User: My target is a bacterial YCII-related domain-containing protein, and my binder is an antibody Fv.

Target: MEFFCYHRDRPGSLPLREKLLEEHWSYMDRFSLIARGPTFGGDVLAGSVHIVDVPDAAAARAFAFDEPCYQAGAYRDVLVRRWRNVLGRTMWDFPGAGGHLVLGFGCGEPVDLQPVRADGLVAYGPLLSDDGSQWLGTAALVRSEDPAAVLSVDRYDAVEVHDWQPGGRR

Starting design: VH: QVQLVQSGAEVKKPGASVKVSCKASGYALHLYATGWFRQAPGQGLEWIGDILLYYGRINYNEIFKGKATMTADTSTNTAYMELSSLRSEDTAVYYCSRRDDETYGLYWGQGTLVTVSS VL: DIQMTQRPDSLSASVGDRVTMSCKSSQSLLDLFDKKNLLTWYQQKPGQPPKLLIYWASTRESGVPDRFSGSGSGTDFTFTISSLQPEDIATYYCQNALTASSTFGQGTKVEIK

Co-folded model of the target and the binder:
């Protein structure tokens, strides 16, 4: 079962994250990831994406909360949502430079359950409630000059676009 | 005590290159983005680019791609910006900066005057 | 890119006068996570780098005199010097602190009559 986890940085978090890098990598090596990497608002570190395959929502929250940088206070919060892998692949099946994280937050009638265009998509899928019964938005990783265009932006309560790059060892 | 100290003023001929240094103190350079700006005489501030070594991120203003090259040396805690193929319109004060992660305001170097004249 | 427009381009006032200038952005500078307007004001004197005065649209930097203040939200911002002093002769810049390009307004030059 796949979950979108997005840890959001406290200001000035990077020195602490550097100090804990080996612990973080060793922690992450215990899990099956779909995608990962830091996000940025311009030159400012904004967060870290971890899309993970775990048995259930309780395991997803344990994954997100037991993470060493979260435990040490580097992050102000973490968003945990069930997420469906529409593309059926990992970011390592589509290697390349960085791109963008696109988050659409919404409720009510689902939209964008399938991408209109597949070019440049690294990861794409709906954000769901823990039991999968409620649509809560869409999360995508995309390499595009117009990243927000992957969503029907007017149909969401809020849309976020962050720079993203692949993370992890290497 | 964040402090950025830049290299001294330079006078260059058209077609030459210049490399401006920016020594950081009070923090580890590789863990914070270093920005570069210029200000021509009587003009406003123009963003050249920024570099964040820890993540290998380098961003240029499109108009400076191929013109400016940003690098850094973590062993000396010093950032560099090189301009190539200088023209008289490149005459400006060049600044390095670091963004405060909390306030998002900039700490500035003292500036480096680069004069391009024949 | 977010365009930053300052008004006026220059002004001339007497010592003790209240001085006001505006800054408009082409897009909202409100950060939705922290609910801060990421707009910064700088003072620049000839031969010096810009000096930060106000961050988050209205918060005064440590050591900045009380006569300097900022207000506004979203796309419309105001900077005020409540009682102009001779040492306040400078150019004042607003800056978009929301995006990487860190765009600046054109500046407002303040002079004494």
């Amino acid at each position: 079962m796949e979950f979108f986890c997005y840890h959001r940085d406290r200001p000035g978090s990077l020195p602490l994250r550097e100090k804990l890098l080996e612990e973080h990598w060793s922690y992450m090596d215990r899990f099956s990831l779909i995608a990962r990497g830091p996000t940025f608002g311009g030159d400012v570190l904004a967060g870290s994406v971890h899309i993970v395959d775990v048995p259930d929502a309780a395991a997803a929250r344990a994954f997100a909360f037991d993470e060493p940088c979260y435990q040490a206070g580097a992050y102000r919060d973490v968003l945990v949502r069930r997420w469906r892998n529409v593309l059926g692949r990992t970011m390592w099946d589509f290697p390349g430079a960085g791109g963008h994280l696109v988050l659409g937050f919404g409720c009510g009638e689902p939209v964008d359950l399938q991408p209109v265009r597949a070019d440049g998509l690294v990861a794409y899928g709906p954000l769901l409630s823990d039991d999968g019964s409620q649509w809560l938005g869409t999360a995508a990783l995309v390499r595009s000059e117009d990243p927000a265009a992957v969503l029907s932006v007017d149909r969401y309560d809020a849309v976020e676009v962050h720079d993203w790059q692949p993370g992890g060892r290497r | 005590q964040v402090q950025l100290v830049q290299s001294g003023a330079e006078v260059k001929k058209p077609g030459a290159s210049v490399k401006v240094s920016c020594k950081a103190s009070g923090y580890a350079l590789h863990l914070y983005a270093t920005g570069w700006f210029r200000q021509a005489p009587g003009q406003g501030l123009e963003w050249i680019g920024d570099i964040l070594l820890y993540y290998g991120r380098i961003n240029y203003n499109e108009i400076f791609k191929g013109k400016a090259t940003m690098t850094a040396d973590t062993s000396t805690n010093t950032a560099y910006m090189e301009l190539s193929s200088l023209r008289s319109e490149d005459t400006a004060v060049y600044y390095c900066s670091r963004r405060d992660d909390e306030t998002y305001g900039l700490y500035w170097g003292q500036g480096t005057l680069v004069t391009v004249s024949s | 890119d977010i365009q930053m427009t300052q008004r006026p381009d220059s002004l001339s006032a007497s010592v003790g006068d209240r001085v006001t200038m505006s800054c408009k952005s082409s897009q909202s500078l409100l950060d939705l996570f922290d609910k801060k307007n990421l707009l910064t004001w700088y003072q620049q004197k000839p031969g010096q780098p810009p000096k930060l005065l106000i961050y988050w649209a209205s918060t005064r930097e440590s050591g900045v005199p009380d006569r300097f203040s900022g207000s506004g939200s979203g796309t419309d911002f105001t900077f005020t010097i409540s009682s102009l002093q001779p040492e306040d002769i400078a150019t004042y810049y607003c800056q978009n602190a929301l995006t990487a390009s860190s765009t600046f307004g054109q500046g407002t030059k303040v002079e004494i009559k």

What is the site like?

Model: It spans a helix bearing Leu14, Pro15 and Glu18, strand residues such as Phe40 and Asp163, and loops carrying Pro11 and Asp43. Binder residues are marked HC or LC for heavy or light chain, numbered sequentially along each; unmarked residues are the target's. All structures and binding effects here are computed estimates, with no experimental test behind them. Each trial is compared with the working design, the best so far.

User: Is HC Tyr32→Trp a neutral change as far as binding goes?

Model: Yes, it is predicted to be about neutral. Either ring rests against Pro15, so the larger one finds no new partner. The starting sequence remains the working design.

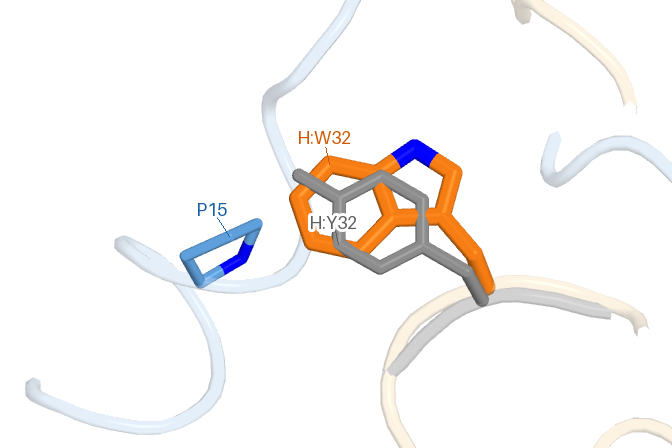
HC Tyr32→Trp beside Pro15, with the old side chain gray, the new one orange and the target blue. Each close-up shows one of several predicted models, with close polar atoms joined by dashes; some don't hold up in repeat predictions, and the text doesn't count them.

User: Do HC Tyr54→Val, HC Tyr55→Phe and HC Asp101→Ile render the binder less effective?

Model: Yes, far less effective in the prediction. Originally, HC Tyr54 lies against Leu14 and Glu18, HC Tyr55 nestles among Leu14, Pro38, Phe40 and Leu45, and HC Asp101 meets Pro11 and Gly12. The variant cannot be placed reliably, so its contacts are unknown and no single mutation can be blamed.

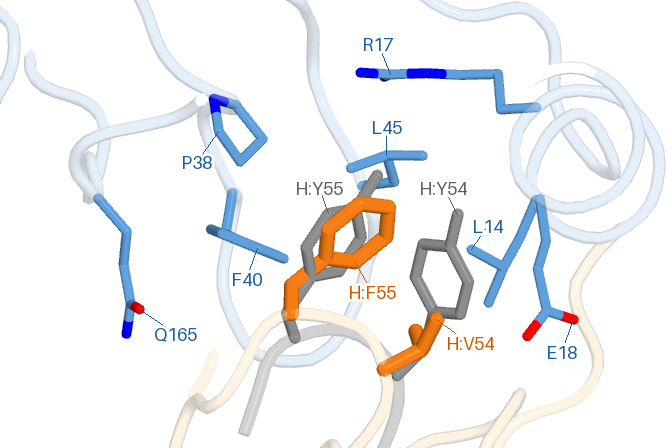
HC Tyr55→Phe and HC Tyr54→Val, shown with Leu14, Glu18, Pro38, Phe40 and Leu45.

User: What happens to binding with HC Tyr32→Phe, HC Ala33→Tyr and LC Phe33→Val?

Model: It is predicted to go down. HC Tyr33 adds a hydrogen bond to the Asp43 backbone, but HC Phe32 only grazes Pro15, and LC Val33 keeps Arg76 while losing Arg8. The hydrogen bond from HC His30 to Glu18 also disappears. New bonds elsewhere, to Arg17 and Asp43, apparently fail to compensate.

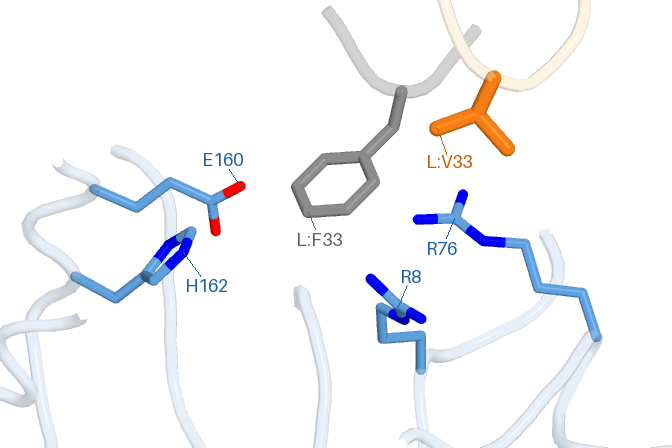
LC Phe33→Val, shown with Arg8 and Arg76.

User: Explain what HC Asp50→Gly, HC Arg57→Lys and LC Ala100→Val do to binding.

Model: They greatly impair predicted binding. HC Gly50 removes a negative charge near Asp43, and LC Val100 adds contact with that residue, both seemingly helpful. However, HC Lys57, while keeping the Asp163 salt bridge, loses arginine's Gln165 contact and hydrogen bond to the Gly42 backbone. Those losses, or glycine's flexibility, may outweigh the gains.

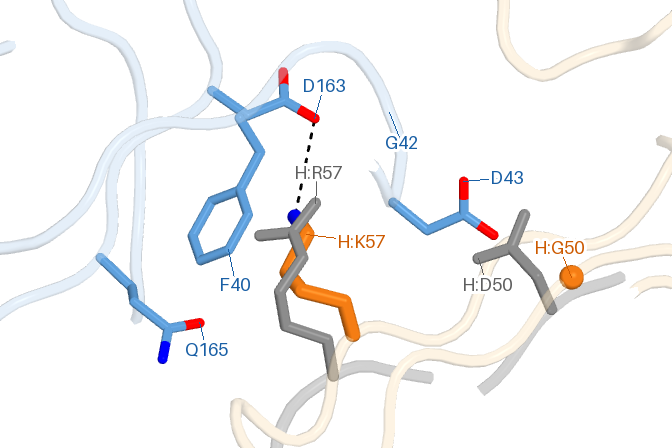
HC Arg57→Lys and HC Asp50→Gly, shown with Gly42, Asp43, Asp163 and Gln165.

User: Is binding better after LC Ala100→Lys, or not?

Model: Better, according to the prediction. Lysine keeps alanine's contact with Gly42 and reaches Asp163 to form a salt bridge. A long, positive side chain probably suits this acidic part of the site. HC His30 also settles against Glu18. This mutation enters the working design.

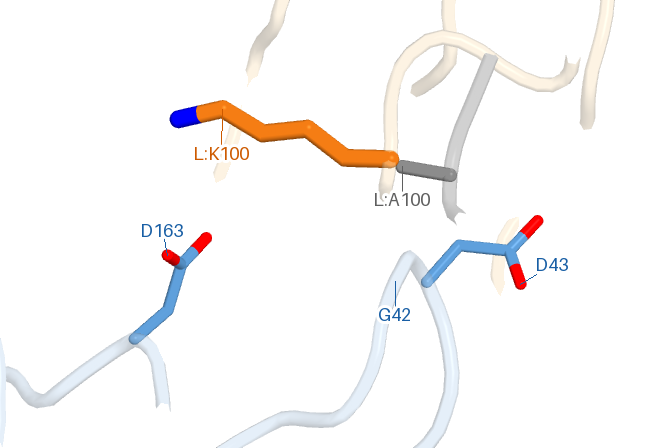
LC Ala100→Lys, shown with Gly42, Asp43 and Asp163.

User: Pick the word for the HC Tyr54→Phe variant's binding: stronger or weaker?

Model: Neither; it is modelled as about equal. Both rings lie against Leu14 and Glu18, suggesting that the hydroxyl contributes little. LC Phe33 picks up a contact with Phe105 without evident benefit, and the working design keeps HC Tyr54.

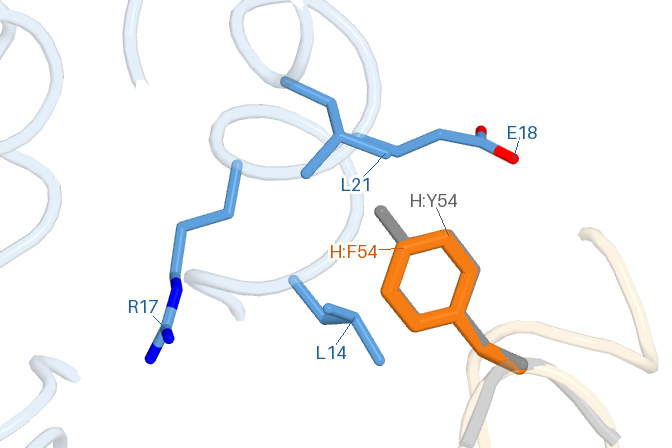
HC Tyr54→Phe, shown with Leu14, Arg17, Glu18 and Leu21.

User: Are HC Leu31→Ala, LC Leu32→Val and LC Phe33→Tyr neutral as a set?

Model: No, they are predicted to be very detrimental. HC Leu31 spans Leu14, Pro15 and Glu18, whereas alanine reaches only Leu14. LC position 32 stays marginal, and LC Tyr33 keeps Arg8 while adding a hydrogen bond to Glu160. Reduced coverage of the helix is a plausible cause, though this trial does not isolate it.

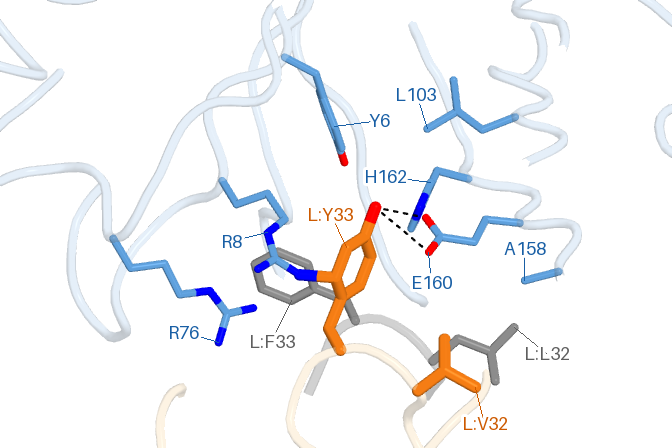
LC Phe33→Tyr and LC Leu32→Val, shown with Arg8, Ala158 and Glu160.

User: Does HC His30→Trp make the binder less effective?

Model: Yes, it is expected to bind less well. Tryptophan still touches Glu18 but loses histidine's hydrogen bond to it. The contact of HC Asp101 with Pro11 and the LC Lys100 salt bridge also go, so the bulky ring may shift the wider interface.

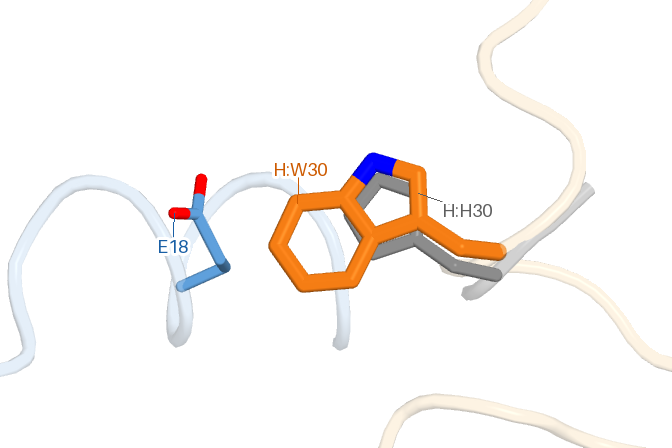
HC His30→Trp, shown with Glu18.

User: What happens to binding in the variant with HC Leu52→Phe, HC Tyr55→Phe and HC Tyr104→Arg?

Model: Predicted binding goes up. Where HC Leu52 only brushes Phe40, phenylalanine sits against both Phe40 and Leu14. HC Phe55 preserves tyrosine's hydrophobic contacts and backbone hydrogen bond to Gln165, and HC Arg104 keeps the contact with Val44. Fuller hydrophobic packing may explain the gain, but the credit belongs to the set, and all three join the working design.

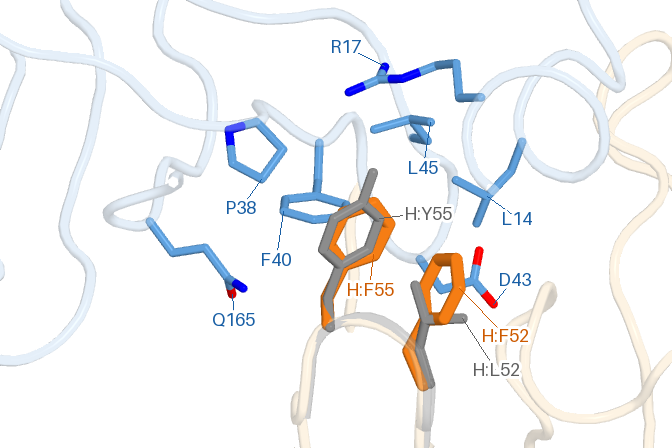
HC Tyr55→Phe and HC Leu52→Phe, shown with Leu14, Pro38, Phe40 and Leu45.

User: Explain how HC Tyr32→Ile, HC Arg99→His and HC Arg104→Gly affect binding.

Model: They severely impair it in the model. HC His99 still touches Asp43 and Val44 but lacks the Asp43 salt bridge, as expected of a mostly uncharged side chain. HC Gly104 scarcely reaches Val44, and HC Ile32 loses tyrosine's faint contacts. LC Lys100 also loses its salt bridge, and a new one between HC Arg57 and Asp43 does not rescue the set.

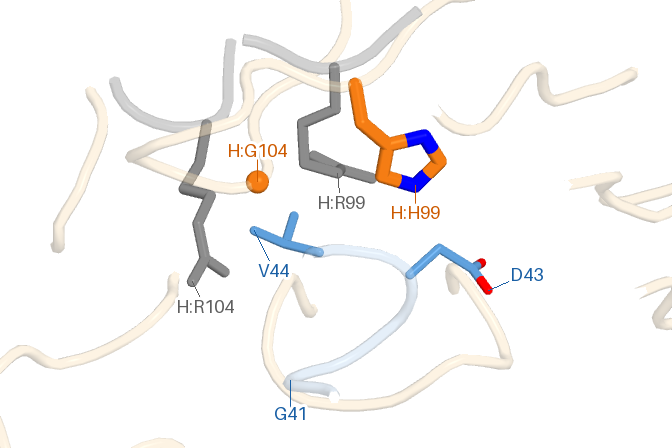
HC Arg99→His and HC Arg104→Gly, shown with Gly41, Asp43 and Val44.

User: Is binding better after HC Phe55→Met, or not?

Model: No, it is predicted to be far worse. Phenylalanine fits among Leu14, Pro38, Phe40 and Leu45, while the methionine variant has no dependable binding arrangement. Hydrophobicity alone seems insufficient here; the patch may need a flat, rigid ring.

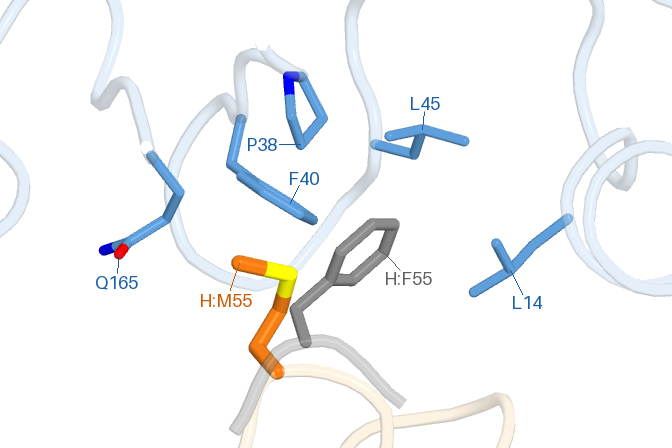
HC Phe55→Met, shown with Leu14, Pro38, Phe40 and Leu45.

User: Which word fits binding after HC Tyr32→Met: stronger or weaker?

Model: Weaker, by prediction. Tyrosine only skims Gly12 and Pro15, and methionine makes no lasting contact, so the contacts explain little. Since tryptophan is tolerated here, an aromatic ring may help support the binder's loop.

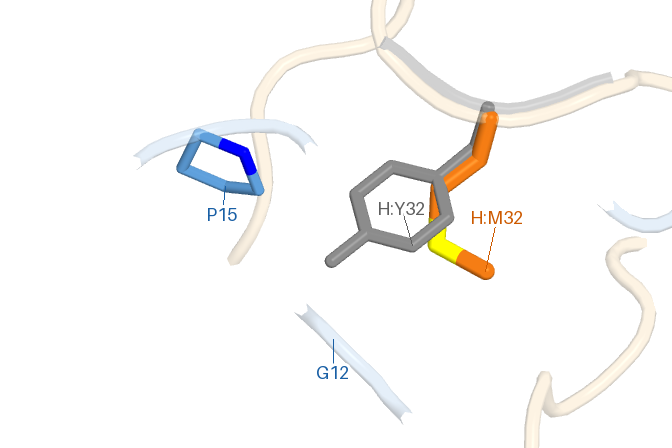
HC Tyr32→Met, shown with Gly12 and Pro15.

User: Is combining HC Arg99→Leu, LC Leu32→Phe and LC Lys100→Gln neutral for binding?

Model: No, the computed effect is detrimental. HC Leu99 stays against Asp43 and Val44 without a salt bridge, and LC Gln100 trades the Asp163 salt bridge for a hydrogen bond to Asp43. LC Phe32 gains Glu160 and HC Arg57 pairs with Asp43, but removing positive charges beside these aspartates probably costs more.

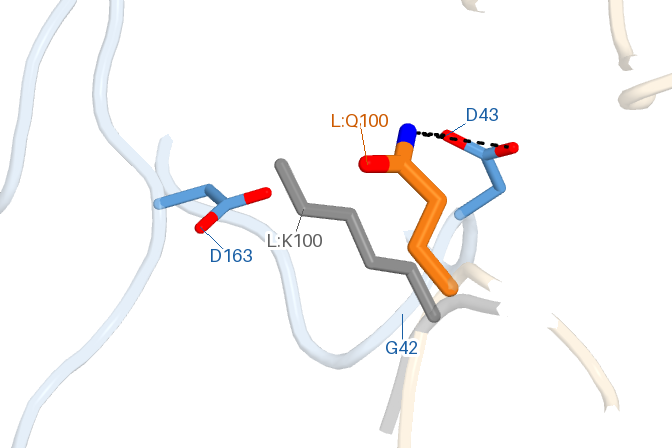
LC Lys100→Gln, shown with Gly42, Asp43 and Asp163.

User: Does HC Glu102→Met render the binder less effective?

Model: No, it is predicted to be about equally effective. Both side chains lean on Pro11, suggesting that this contact does not depend on charge. The working design keeps glutamate.

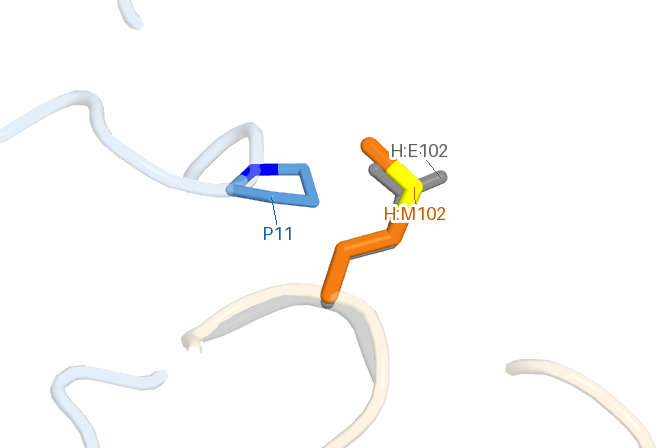
HC Glu102→Met, shown with Pro11.

User: What happens to binding in the HC Phe55→Arg variant?

Model: It is expected to fall sharply. Arginine forms salt bridges with Asp43 and Asp163 but abandons Leu14, Pro38 and Leu45, while HC His30 loses hold of Glu18. Extra charge pairing apparently cannot replace a ring on the hydrophobic patch.

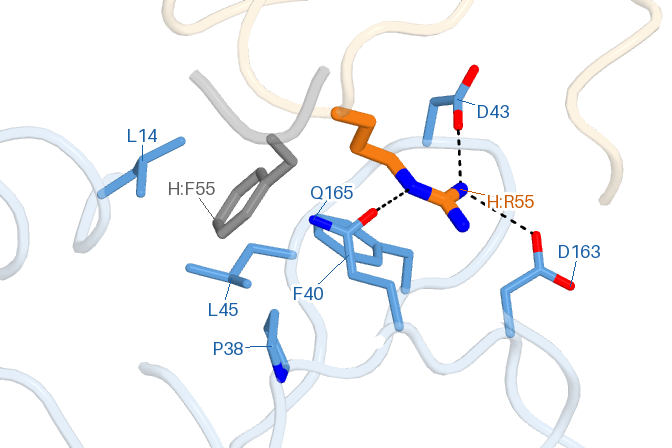
HC Phe55→Arg, shown with Leu14, Phe40, Asp43 and Asp163.

User: Explain what HC Asp101→Asn does to binding.

Model: It greatly impairs modelled binding. In the working design, aspartate contacts Pro11 and Val44 and hydrogen-bonds to the Gly12 backbone. Asparagine is similar in size, so the carboxylate's charge or its ability to accept hydrogen bonds may matter. The variant's placement is too uncertain to confirm that.

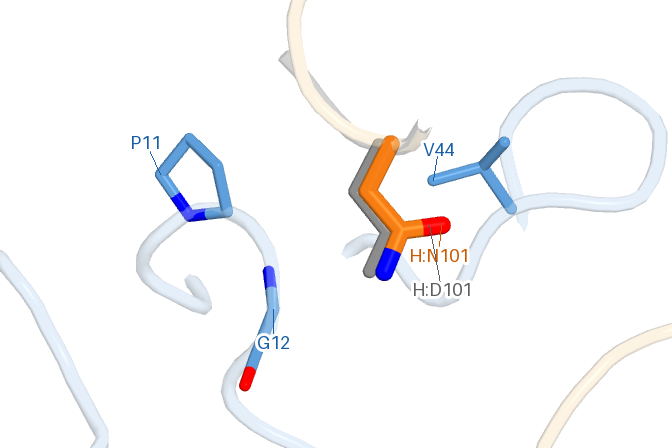
HC Asp101→Asn, shown with Pro11, Gly12 and Val44.

User: Is binding better after HC His30→Phe, HC Tyr32→Leu and LC Phe33→Tyr, or not?

Model: No, the prediction is worse. Neither new HC residue holds a stable contact, and the Glu18 hydrogen bond is lost, as with tryptophan at HC position 30. LC Tyr33 keeps Arg8, exchanges Glu160 for Arg76 and hydrogen-bonds to Asp77. The individual effects cannot be separated.

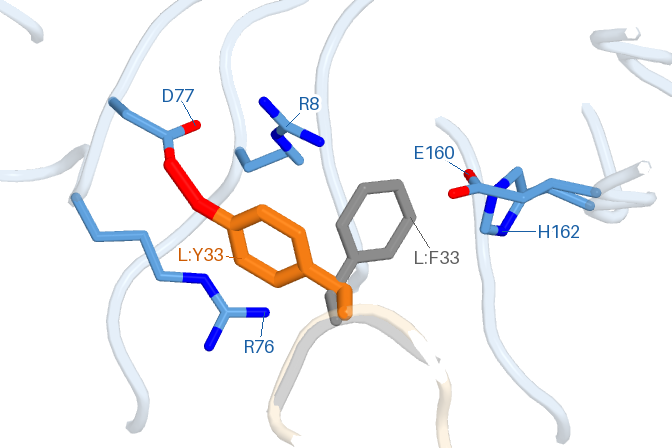
LC Phe33→Tyr, shown with Arg8, Arg76, Asp77 and Glu160.

User: Which design comes out best overall?

Model: It is the working design carrying LC Ala100→Lys, HC Leu52→Phe, HC Tyr55→Phe and HC Tyr104→Arg. It is predicted to bind far better than the start, with a confidently modelled interface.

Final design: VH: QVQLVQSGAEVKKPGASVKVSCKASGYALHLYATGWFRQAPGQGLEWIGDIFLYFGRINYNEIFKGKATMTADTSTNTAYMELSSLRSEDTAVYYCSRRDDETRGLYWGQGTLVTVSS VL: DIQMTQRPDSLSASVGDRVTMSCKSSQSLLDLFDKKNLLTWYQQKPGQPPKLLIYWASTRESGVPDRFSGSGSGTDFTFTISSLQPEDIATYYCQNALTKSSTFGQGTKVEIK

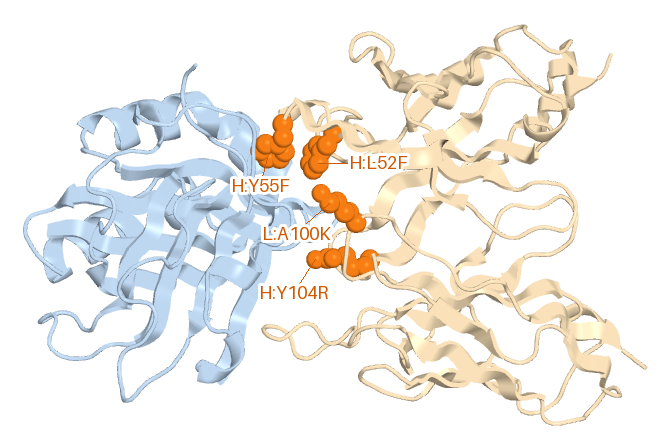
The whole final complex, with the target pale blue, the binder pale orange and the mutated side chains as orange spheres.

User: What does this target want from a binder?

Model: The predictions favor aromatic rings on the hydrophobic surface around Leu14 and Phe40. The evidence is clearest at HC position 55; HC position 54 accepts tyrosine or phenylalanine, and HC Phe52 is supported only as part of a set.

They also favor positive side chains facing Asp43 and Asp163. LC Lys100 helps on its own, while the case for HC Arg57 and HC Arg99 rests on contacts and combined mutations. Along the helix, they prefer HC His30 for hydrogen bonding and probably HC Leu31 for coverage. HC position 32 does best with an aromatic ring, and HC position 101 with aspartate beside Gly12, whereas HC position 102 tolerates methionine.

They argue against replacing the ring at HC position 55 with a flexible or charged chain, neutralizing HC Asp101, putting a bulkier ring at HC position 30, or giving up the salt bridges. New contacts alone do not ensure better predicted binding when established ones are lost.